The starting design is a 63-residue minibinder directed at molybdenum cofactor cytidylyltransferase from Planctomycetota. Modelling cannot place it reliably on that target.

Target sequence: MRMGSAKLLLPWGDGLLIDQVLGVWADSMVDEIVVVVRKEDRELSDACRRHPVRLVHPNVDPQDMKASVQWGLREIETVFNPIDRDRCFIAPADLPNLSCAIIDRLIRTESDASTIVVPRFGDRQGHPVLLPWPLTAAVFQLGAGEGVDQVVKRHPKRCVSFPAGQRVTDVDTPEQYERLRRNTGEAE

Starting binder sequence: MIAFYRIDKDLMSEEERERREAKKAFYRLLRKIEKELNVRELNYDYFKEDGKWKLIYWVKPKN

The predicted pose of the binder on its target:
Amino acid sequence: MRMGSAKLLLPWGDGLLIDQVLGVWADSMVDEIVVVVRKEDRELSDACRRHPVRLVHPNVDPQDMKASVQWGLREIETVFNPIDRDRCFIAPADLPNLSCAIIDRLIRTESDASTIVVPRFGDRQGHPVLLPWPLTAAVFQLGAGEGVDQVVKRHPKRCVSFPAGQRVTDVDTPEQYERLRRNTGEAE
Amino acid sequence: MIAFYRIDKDLMSEEERERREAKKAFYRLLRKIEKELNVRELNYDYFKEDGKWKLIYWVKPKN
Repeated sequence: MRMGSAKLLLPWGDGLLIDQVLGVWADSMVDEIVVVVRKEDRELSDACRRHPVRLVHPNVDPQDMKASVQWGLREIETVFNPIDRDRCFIAPADLPNLSCAIIDRLIRTESDASTIVVPRFGDRQGHPVLLPWPLTAAVFQLGAGEGVDQVVKRHPKRCVSFPAGQRVTDVDTPEQYERLRRNTGEAE
Repeated sequence: MIAFYRIDKDLMSEEERERREAKKAFYRLLRKIEKELNVRELNYDYFKEDGKWKLIYWVKPKN
């Protein structure tokens, strides 16, 4: 469970992987960024505080990704009082090849309160996904063993096409980390 | 993580719009300063004082 947070502190360009990720979100059209970090992960918290983000430290360690997302959604509801037409991205923090162009184009895509906006890279759907605010309630209705991907599967989607070469991928292995650094030119 | 987008900007208060604009401008300024000084660890905070949004930043000592 905790092994995912250590990869966010791996080098990337002049900083850390998390610096690249949060920098892209901060430069995009999004209005607020919420990151859920365990309180004992002090180095990660310090790295995140260098960016214009709101940190959430759960008082009970989340058992899975779903629980982390729920903590973040509660914070948004409490602090920003969203309306039905508002939207939010739910995304892993380890997408270092995500770009503002992708995020902003998804935001500019018109949709309704029952439809999730998803990118399609060639013939594959990918990250990040953009939910209308009312659909976030479905995250709280997921059963045991179900993940946020089930919300995406169960609701209508509006696909936005991008070239296959722009596909956004997470970093799970040292080989993926090195490949993504090479492909983005950050390894030079 | 979760990134929130408010669809109708006209519903934002003037103070909220000012805060959002200041936040983005200060972040971009900090990134420029980091590049010019070749440092990675600028810390910052911003706040409203006397009707104006202000930025403070500092470099963590290496010791």

The structures and binding effects described here may be plausible, but all are computed and none is measured. Each trial makes substitutions in the running best and is compared with it.

## Trial 1: M1W/Y5D/R6Y

M1W/Y5D/R6Y, in the binder's first strand and the following loop, makes predicted binding weaker. Neither design has a dependable pose, so contacts cannot explain the drop. The starting design remains the running best.

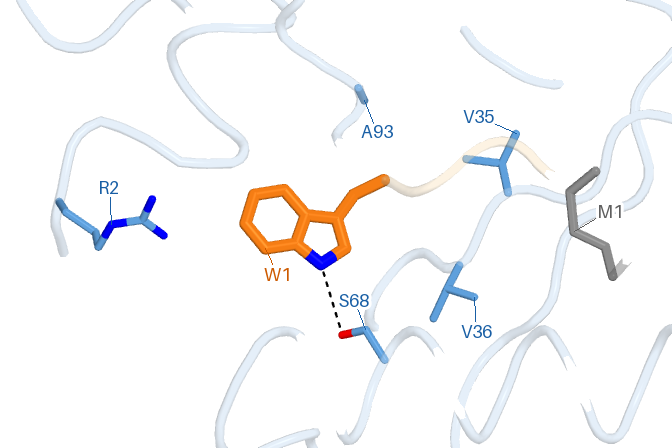
M1W near target V35, V36 and A93, with the old binder laid onto the new pose, the old side chain gray, the new one orange and target residues blue. These views use one predicted model apiece and draw its polar contacts as dashes; the text counts only contacts that most of the models share.

## Trial 2: L42I

With L42I, in the binder's second strand, computed binding stays about level. Moving the branch point of this hydrophobic side chain leaves the binder's placement uncertain, and leucine is retained.

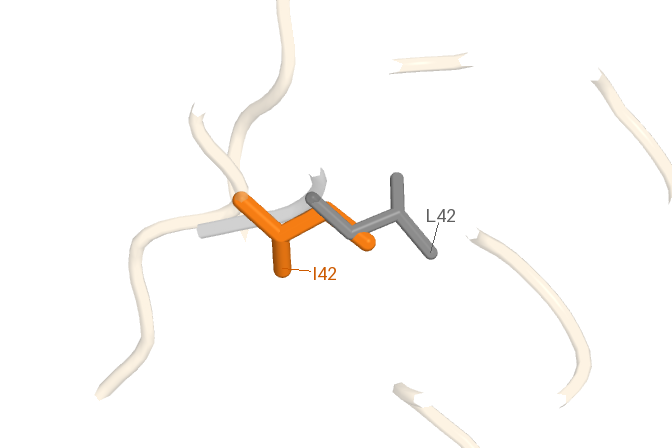
L42I, with no target residue near enough to be drawn.

## Trial 3: I7E

I7E, in the loop after the first strand, improves the modelled interface. The binder now takes a well-defined pose. Its E7 rests against target R85 and D86, makes a backbone hydrogen bond to D86 and forms a salt bridge with target R87. An acid probably suits this arginine-flanked patch better than isoleucine, which offers no charge to pair with. I7E is carried forward.

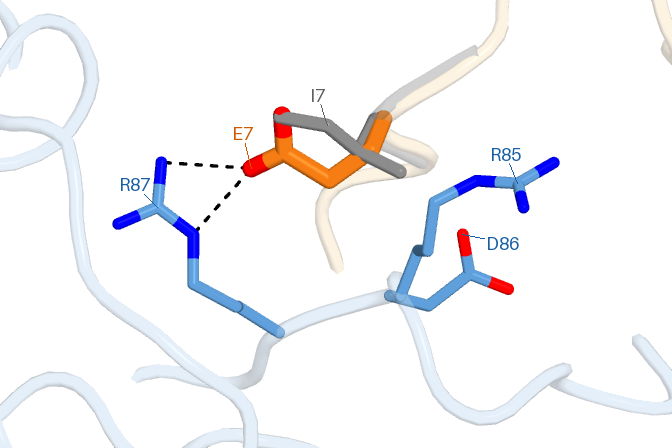
I7E beside target R85, D86 and R87.

## Trial 4: R6Y/Y27W/L42E

Computed binding goes down with R6Y/Y27W/L42E, and the pose becomes uncertain again. In the running best, binder R6 forms a salt bridge with target D86, while Y27 on the binder's helix hydrogen-bonds to target H51. Binder L42 has no consistent target contact, though a charge there might disturb the fold. Any of the three substitutions could be responsible, and none is kept.

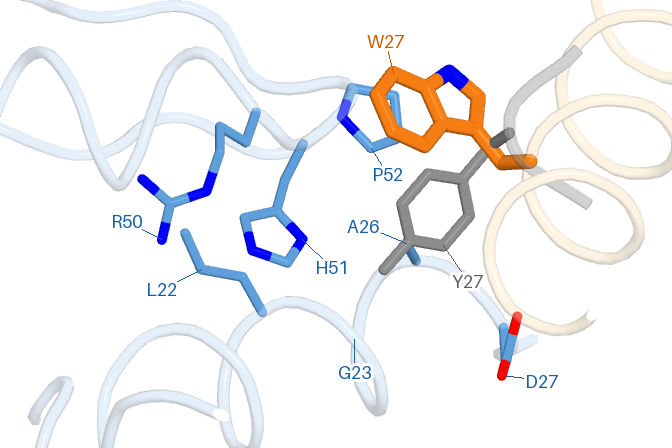
Y27W among target A26, D27, H51 and P52.

## Trial 5: R6L/R20P/K23M

R6L/R20P/K23M leaves predicted binding far weaker, with no reliable pose. The set removes three positive side chains that formed salt bridges: binder R6 with target D86, R20 with target D31, and K23 with target E32. It also puts proline into the helix, where it may break the backbone hydrogen bonding. These effects cannot be separated here, and the running best stands.

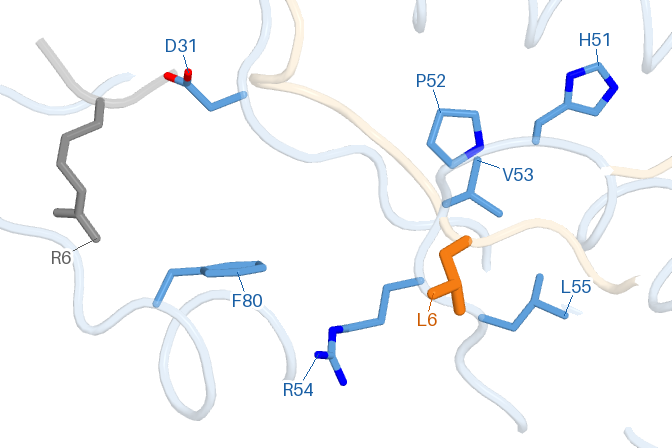
R6L, with the variant laid onto the earlier design's pose and target residues including D31, P52 and F80.

## Trial 6: E41V

After E41V, in the second strand, computed binding goes up sharply. Binder E41 lay against target R50, whereas valine only grazes it. Elsewhere, binder R40 comes close to the like-charged target R50, binder I2 loses contact with target I90, and binder K24 loses its hydrogen bonds to the backbone of target S28 and V30.

These contacts do not explain so large a gain. One possibility is that valine, a β-branched residue well suited to strands, steadies the binder's own structure. E41V joins the running best.

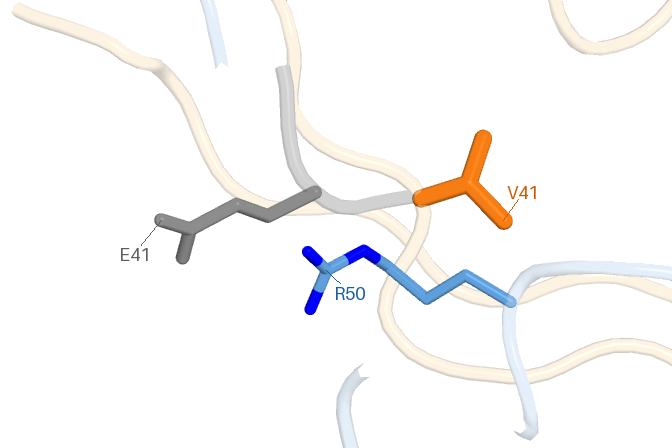
E41V next to target R50.

## Trial 7: A3Y/E7R

The modelled interface deteriorates with A3Y/E7R. In the first strand, tyrosine keeps alanine's contacts with target W25, V30 and F89, adding a hydrogen bond to W25 and contact with target I33. Arginine at binder position 7, however, gives up the salt bridge and places a positive charge beside target R85 and R87. Repulsion is a plausible cause, although the bulkier tyrosine may also cost something. Both are dropped.

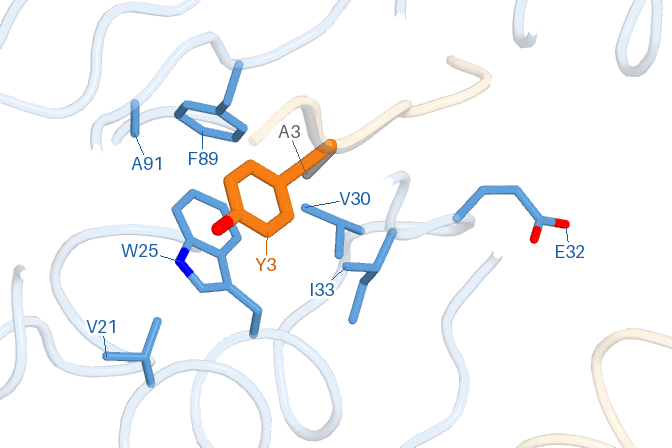
A3Y among target W25, V30, I33 and F89.

## Trial 8: I2L/F4L

Predicted binding is stronger with I2L/F4L. Both first-strand positions keep their backbone hydrogen bonds to the target strand running from D31 to V34. Binder L2 still lies against target G72, L73, I76 and C88, but trades V69 for V34. Binder L4 retains target I76, F80 and P82 while no longer pressing on the acidic E32 and D86.

Leucine may fit this largely hydrophobic surface more comfortably at one or both positions. Salt bridges also shift: binder D10 gains one with target R85, while binder K9 and R20 lose theirs with target D31. The pair is carried forward.

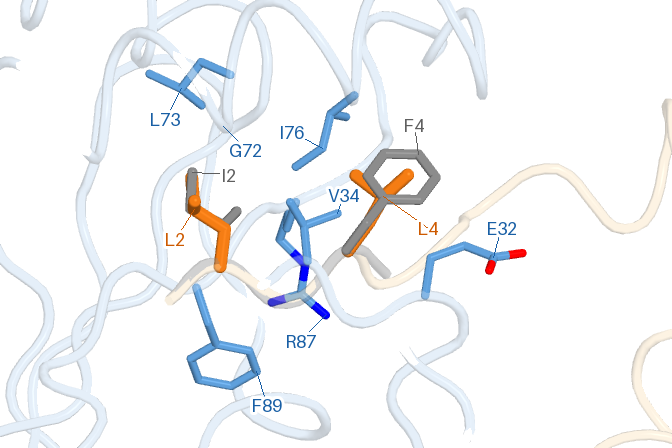
I2L/F4L with target E32, V34, L73 and I76.

## Trial 9: R31M

R31M, on the helix, sends computed binding down. Binder R31 sat near target R50, so removing its charge might seem helpful, but methionine makes almost no contact in return. Farther away, binder D10 loses its salt bridge with target R85. The local contacts give no clear reason for the decline, and arginine stays.

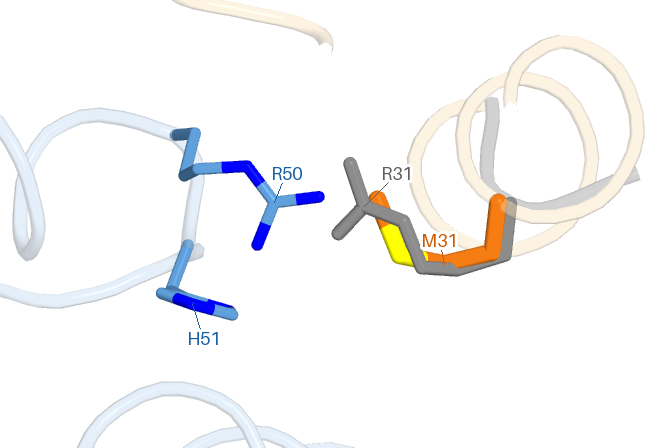
R31M near target R50 and H51.

## Trial 10: Y27W

With Y27W alone, the modelled interface deteriorates badly. Either ring lies against target A26, H51 and P52, but tyrosine hydrogen-bonds to H51, whereas tryptophan bonds to target D27 instead. The site appears to need tyrosine's particular size and hydroxyl position. This substitution may therefore have contributed to the decline in trial 4, and it is again left out.

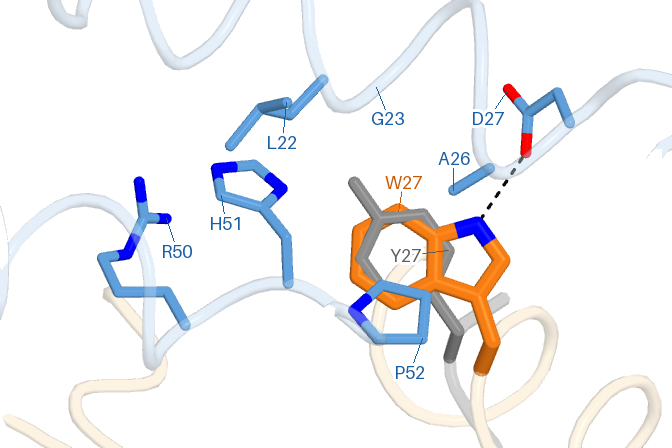
Y27W against target A26, D27, H51 and P52.

## Trial 11: R6M/R40Y

R6M/R40Y weakens predicted binding. Methionine at binder position 6 still touches target D31 and D86, but loses the salt bridge with D86 and the hydrogen bond to the backbone of target F80. On the second strand, binder Y40 replaces a like-charge encounter with target R50 by a hydrogen bond, at the price of a salt bridge with target D19. The lost charge pairs may outweigh the gains, and neither substitution is adopted.

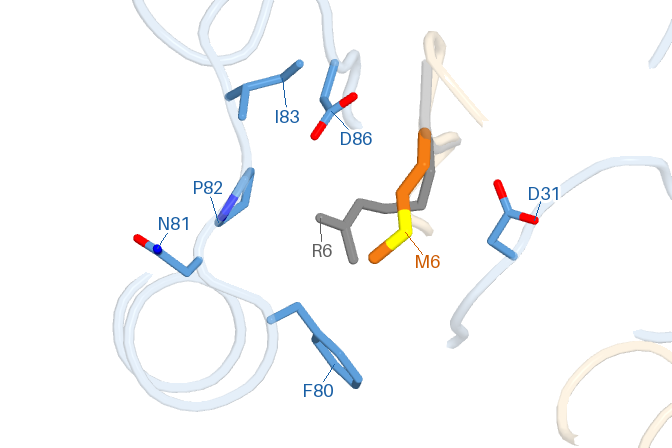
R6M among target D31, F80 and D86.

## Trial 12: R6H

Computed binding falls with R6H. Histidine keeps the backbone hydrogen bond to target D31, but offers target D86 a hydrogen bond in place of a salt bridge and no longer bonds to the backbone of target F80. Nearby, binder D10 and L11 lose their contacts with target R85 and I83, though binder D8 and K9 gain salt bridges. The cost may come from this loop rearrangement as well as from histidine itself. R6 is retained.

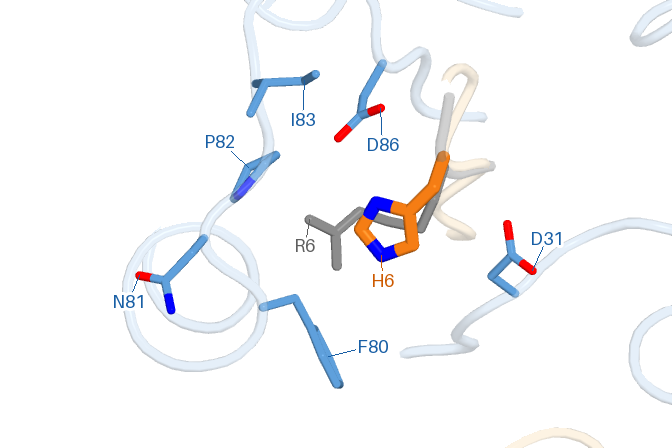
R6H near target D31, F80, I83 and D86.

## Trial 13: D8S

D8S, in the same loop, gives weaker predicted binding. Aspartate only brushed the target, while serine touches target I83 and hydrogen-bonds to target D86. Yet binder L11 loses contact with I83, and binder E7 loses its backbone bond to target R85. New contacts at one position may be offset by losses around it, or by removing an acid near a target arginine. D8 stays.

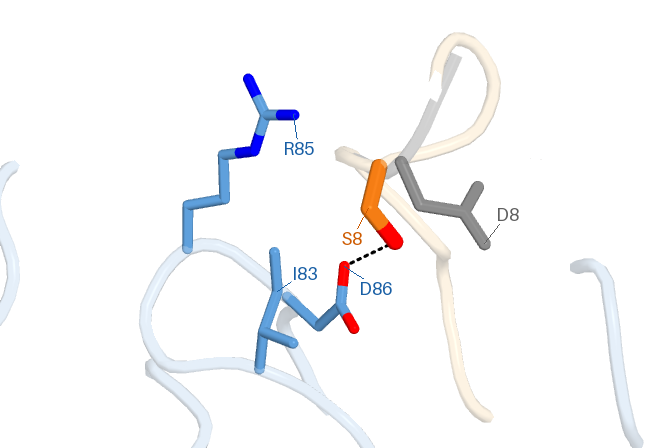
D8S beside target I83, R85 and D86.

## Trial 14: R20I/K23M/Y44W

The modelled interface improves with R20I/K23M/Y44W. On the helix, binder I20 rests against target D31, which arginine scarcely reached. Binder M23 keeps contact with target P52 but gives up lysine's bonds to target D31 and E32. On the second strand, binder W44 covers target R50 and H51 as tyrosine did, extends to P52, and hydrogen-bonds to the backbone of target R49 and R50.

The larger ring is an appealing explanation, but the credit belongs to the set, and all three are carried forward. K23M also appeared in trial 5, a reminder that a combined result says little about each member.

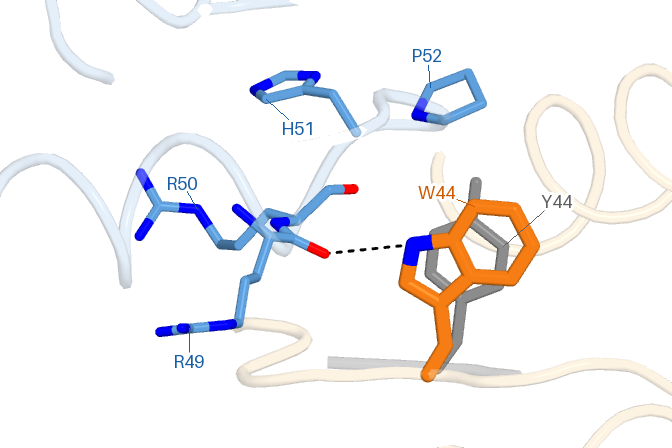
Y44W against target R49, R50, H51 and P52.

## Trial 15: R6M/E16M/Y27H

R6M/E16M/Y27H drives computed binding steeply down. E16M removes a helix acid from the vicinity of target E32, which should ease repulsion. But binder M6 again lacks arginine's bonds to target D86 and F80, and binder H27 touches only target P52, losing A26 and H51. Damage at position 27 would agree with trial 10, although its share is not isolated. The running best is unchanged.

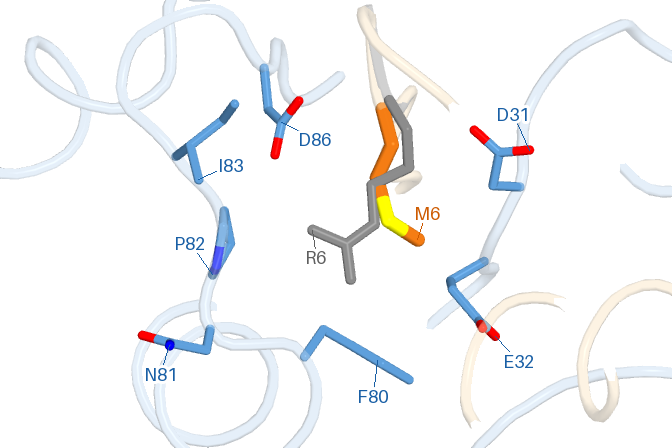
R6M with target D31, E32, F80 and D86.

## Trial 16: R6H

On the present running best, R6H leaves predicted binding essentially unchanged. As in trial 12, histidine swaps the salt bridge with target D86 for a hydrogen bond and loses the bond to target F80. This time the surrounding contacts hold, which suggests that its cost depends on the rest of the binder. With nothing gained, arginine remains.

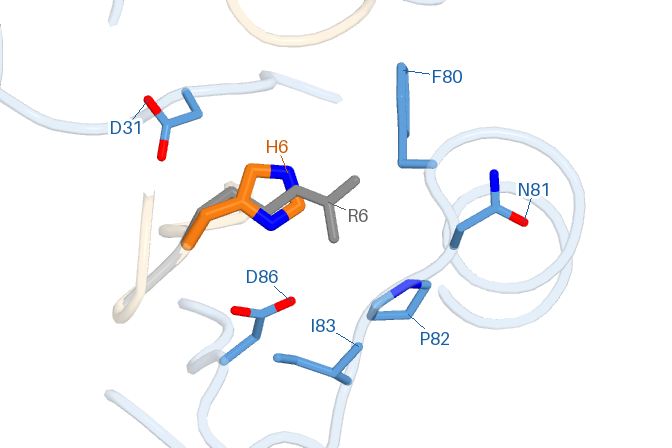
R6H among target D31, F80 and D86.

## Trial 17: R31K

The modelled interface holds steady with R31K. Binder R31 now forms a salt bridge with target D27, and lysine preserves it. Together with the decline for methionine, this hints that positive charge is useful here, although that bridge was not seen in trial 9. R31 is kept.

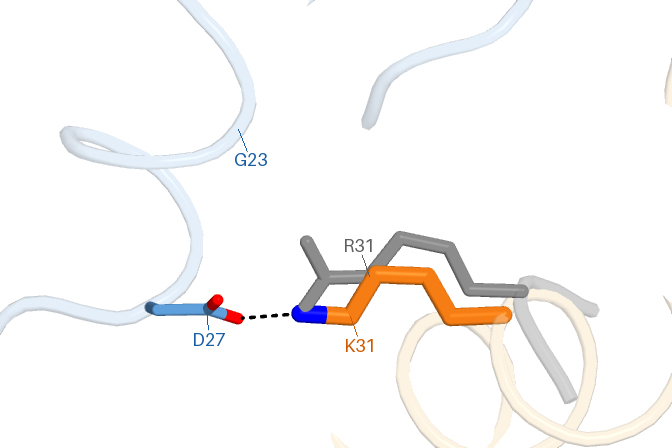
R31K near target G23 and D27.

## What the predictions favor

The best design overall comes from trial 14 and carries I2L/F4L/I7E/R20I/K23M/E41V/Y44W. Its pose is well defined, and its predicted binding is far stronger than that of the start.

Final binder sequence: MLALYREDKDLMSEEERERIEAMKAFYRLLRKIEKELNVRVLNWDYFKEDGKWKLIYWVKPKN

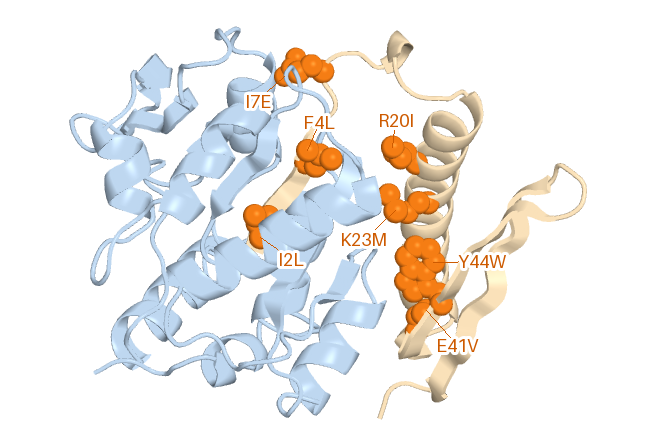
The whole final complex, with the target pale blue, the binder pale orange and side chains that differ from the start as orange spheres.

The predictions favor a binder whose first strand, positions 1 to 5, makes backbone hydrogen bonds with two target strands, D31 to V34 and R87 to A91. Its side chains meet mostly hydrophobic surface, and the leucine pair at positions 2 and 4 is preferred to isoleucine and phenylalanine.

In the following loop, they favor complementary charges. The clearest case is glutamate at binder position 7, facing target R87. Aspartate at position 8 does better than serine near target R85. Arginine at position 6 pairs with target D86, with histidine matching it in only one of two backgrounds.

Around target H51 and P52, the models favor aromatic binder residues: specifically tyrosine at 27, and tryptophan at 44 as tested together with I20 and M23. Binder position 31 accepts arginine or lysine opposite target D27. Valine at 41 is strongly preferred to glutamate despite making little contact.

The substitutions to avoid on their own evidence are Y27W above all, then R31M and D8S. Arginine at binder position 7, histidine at 27, proline in the helix and hydrophobic replacements for R6 are also suspect, though each lowers predicted binding only as part of a combination tested here.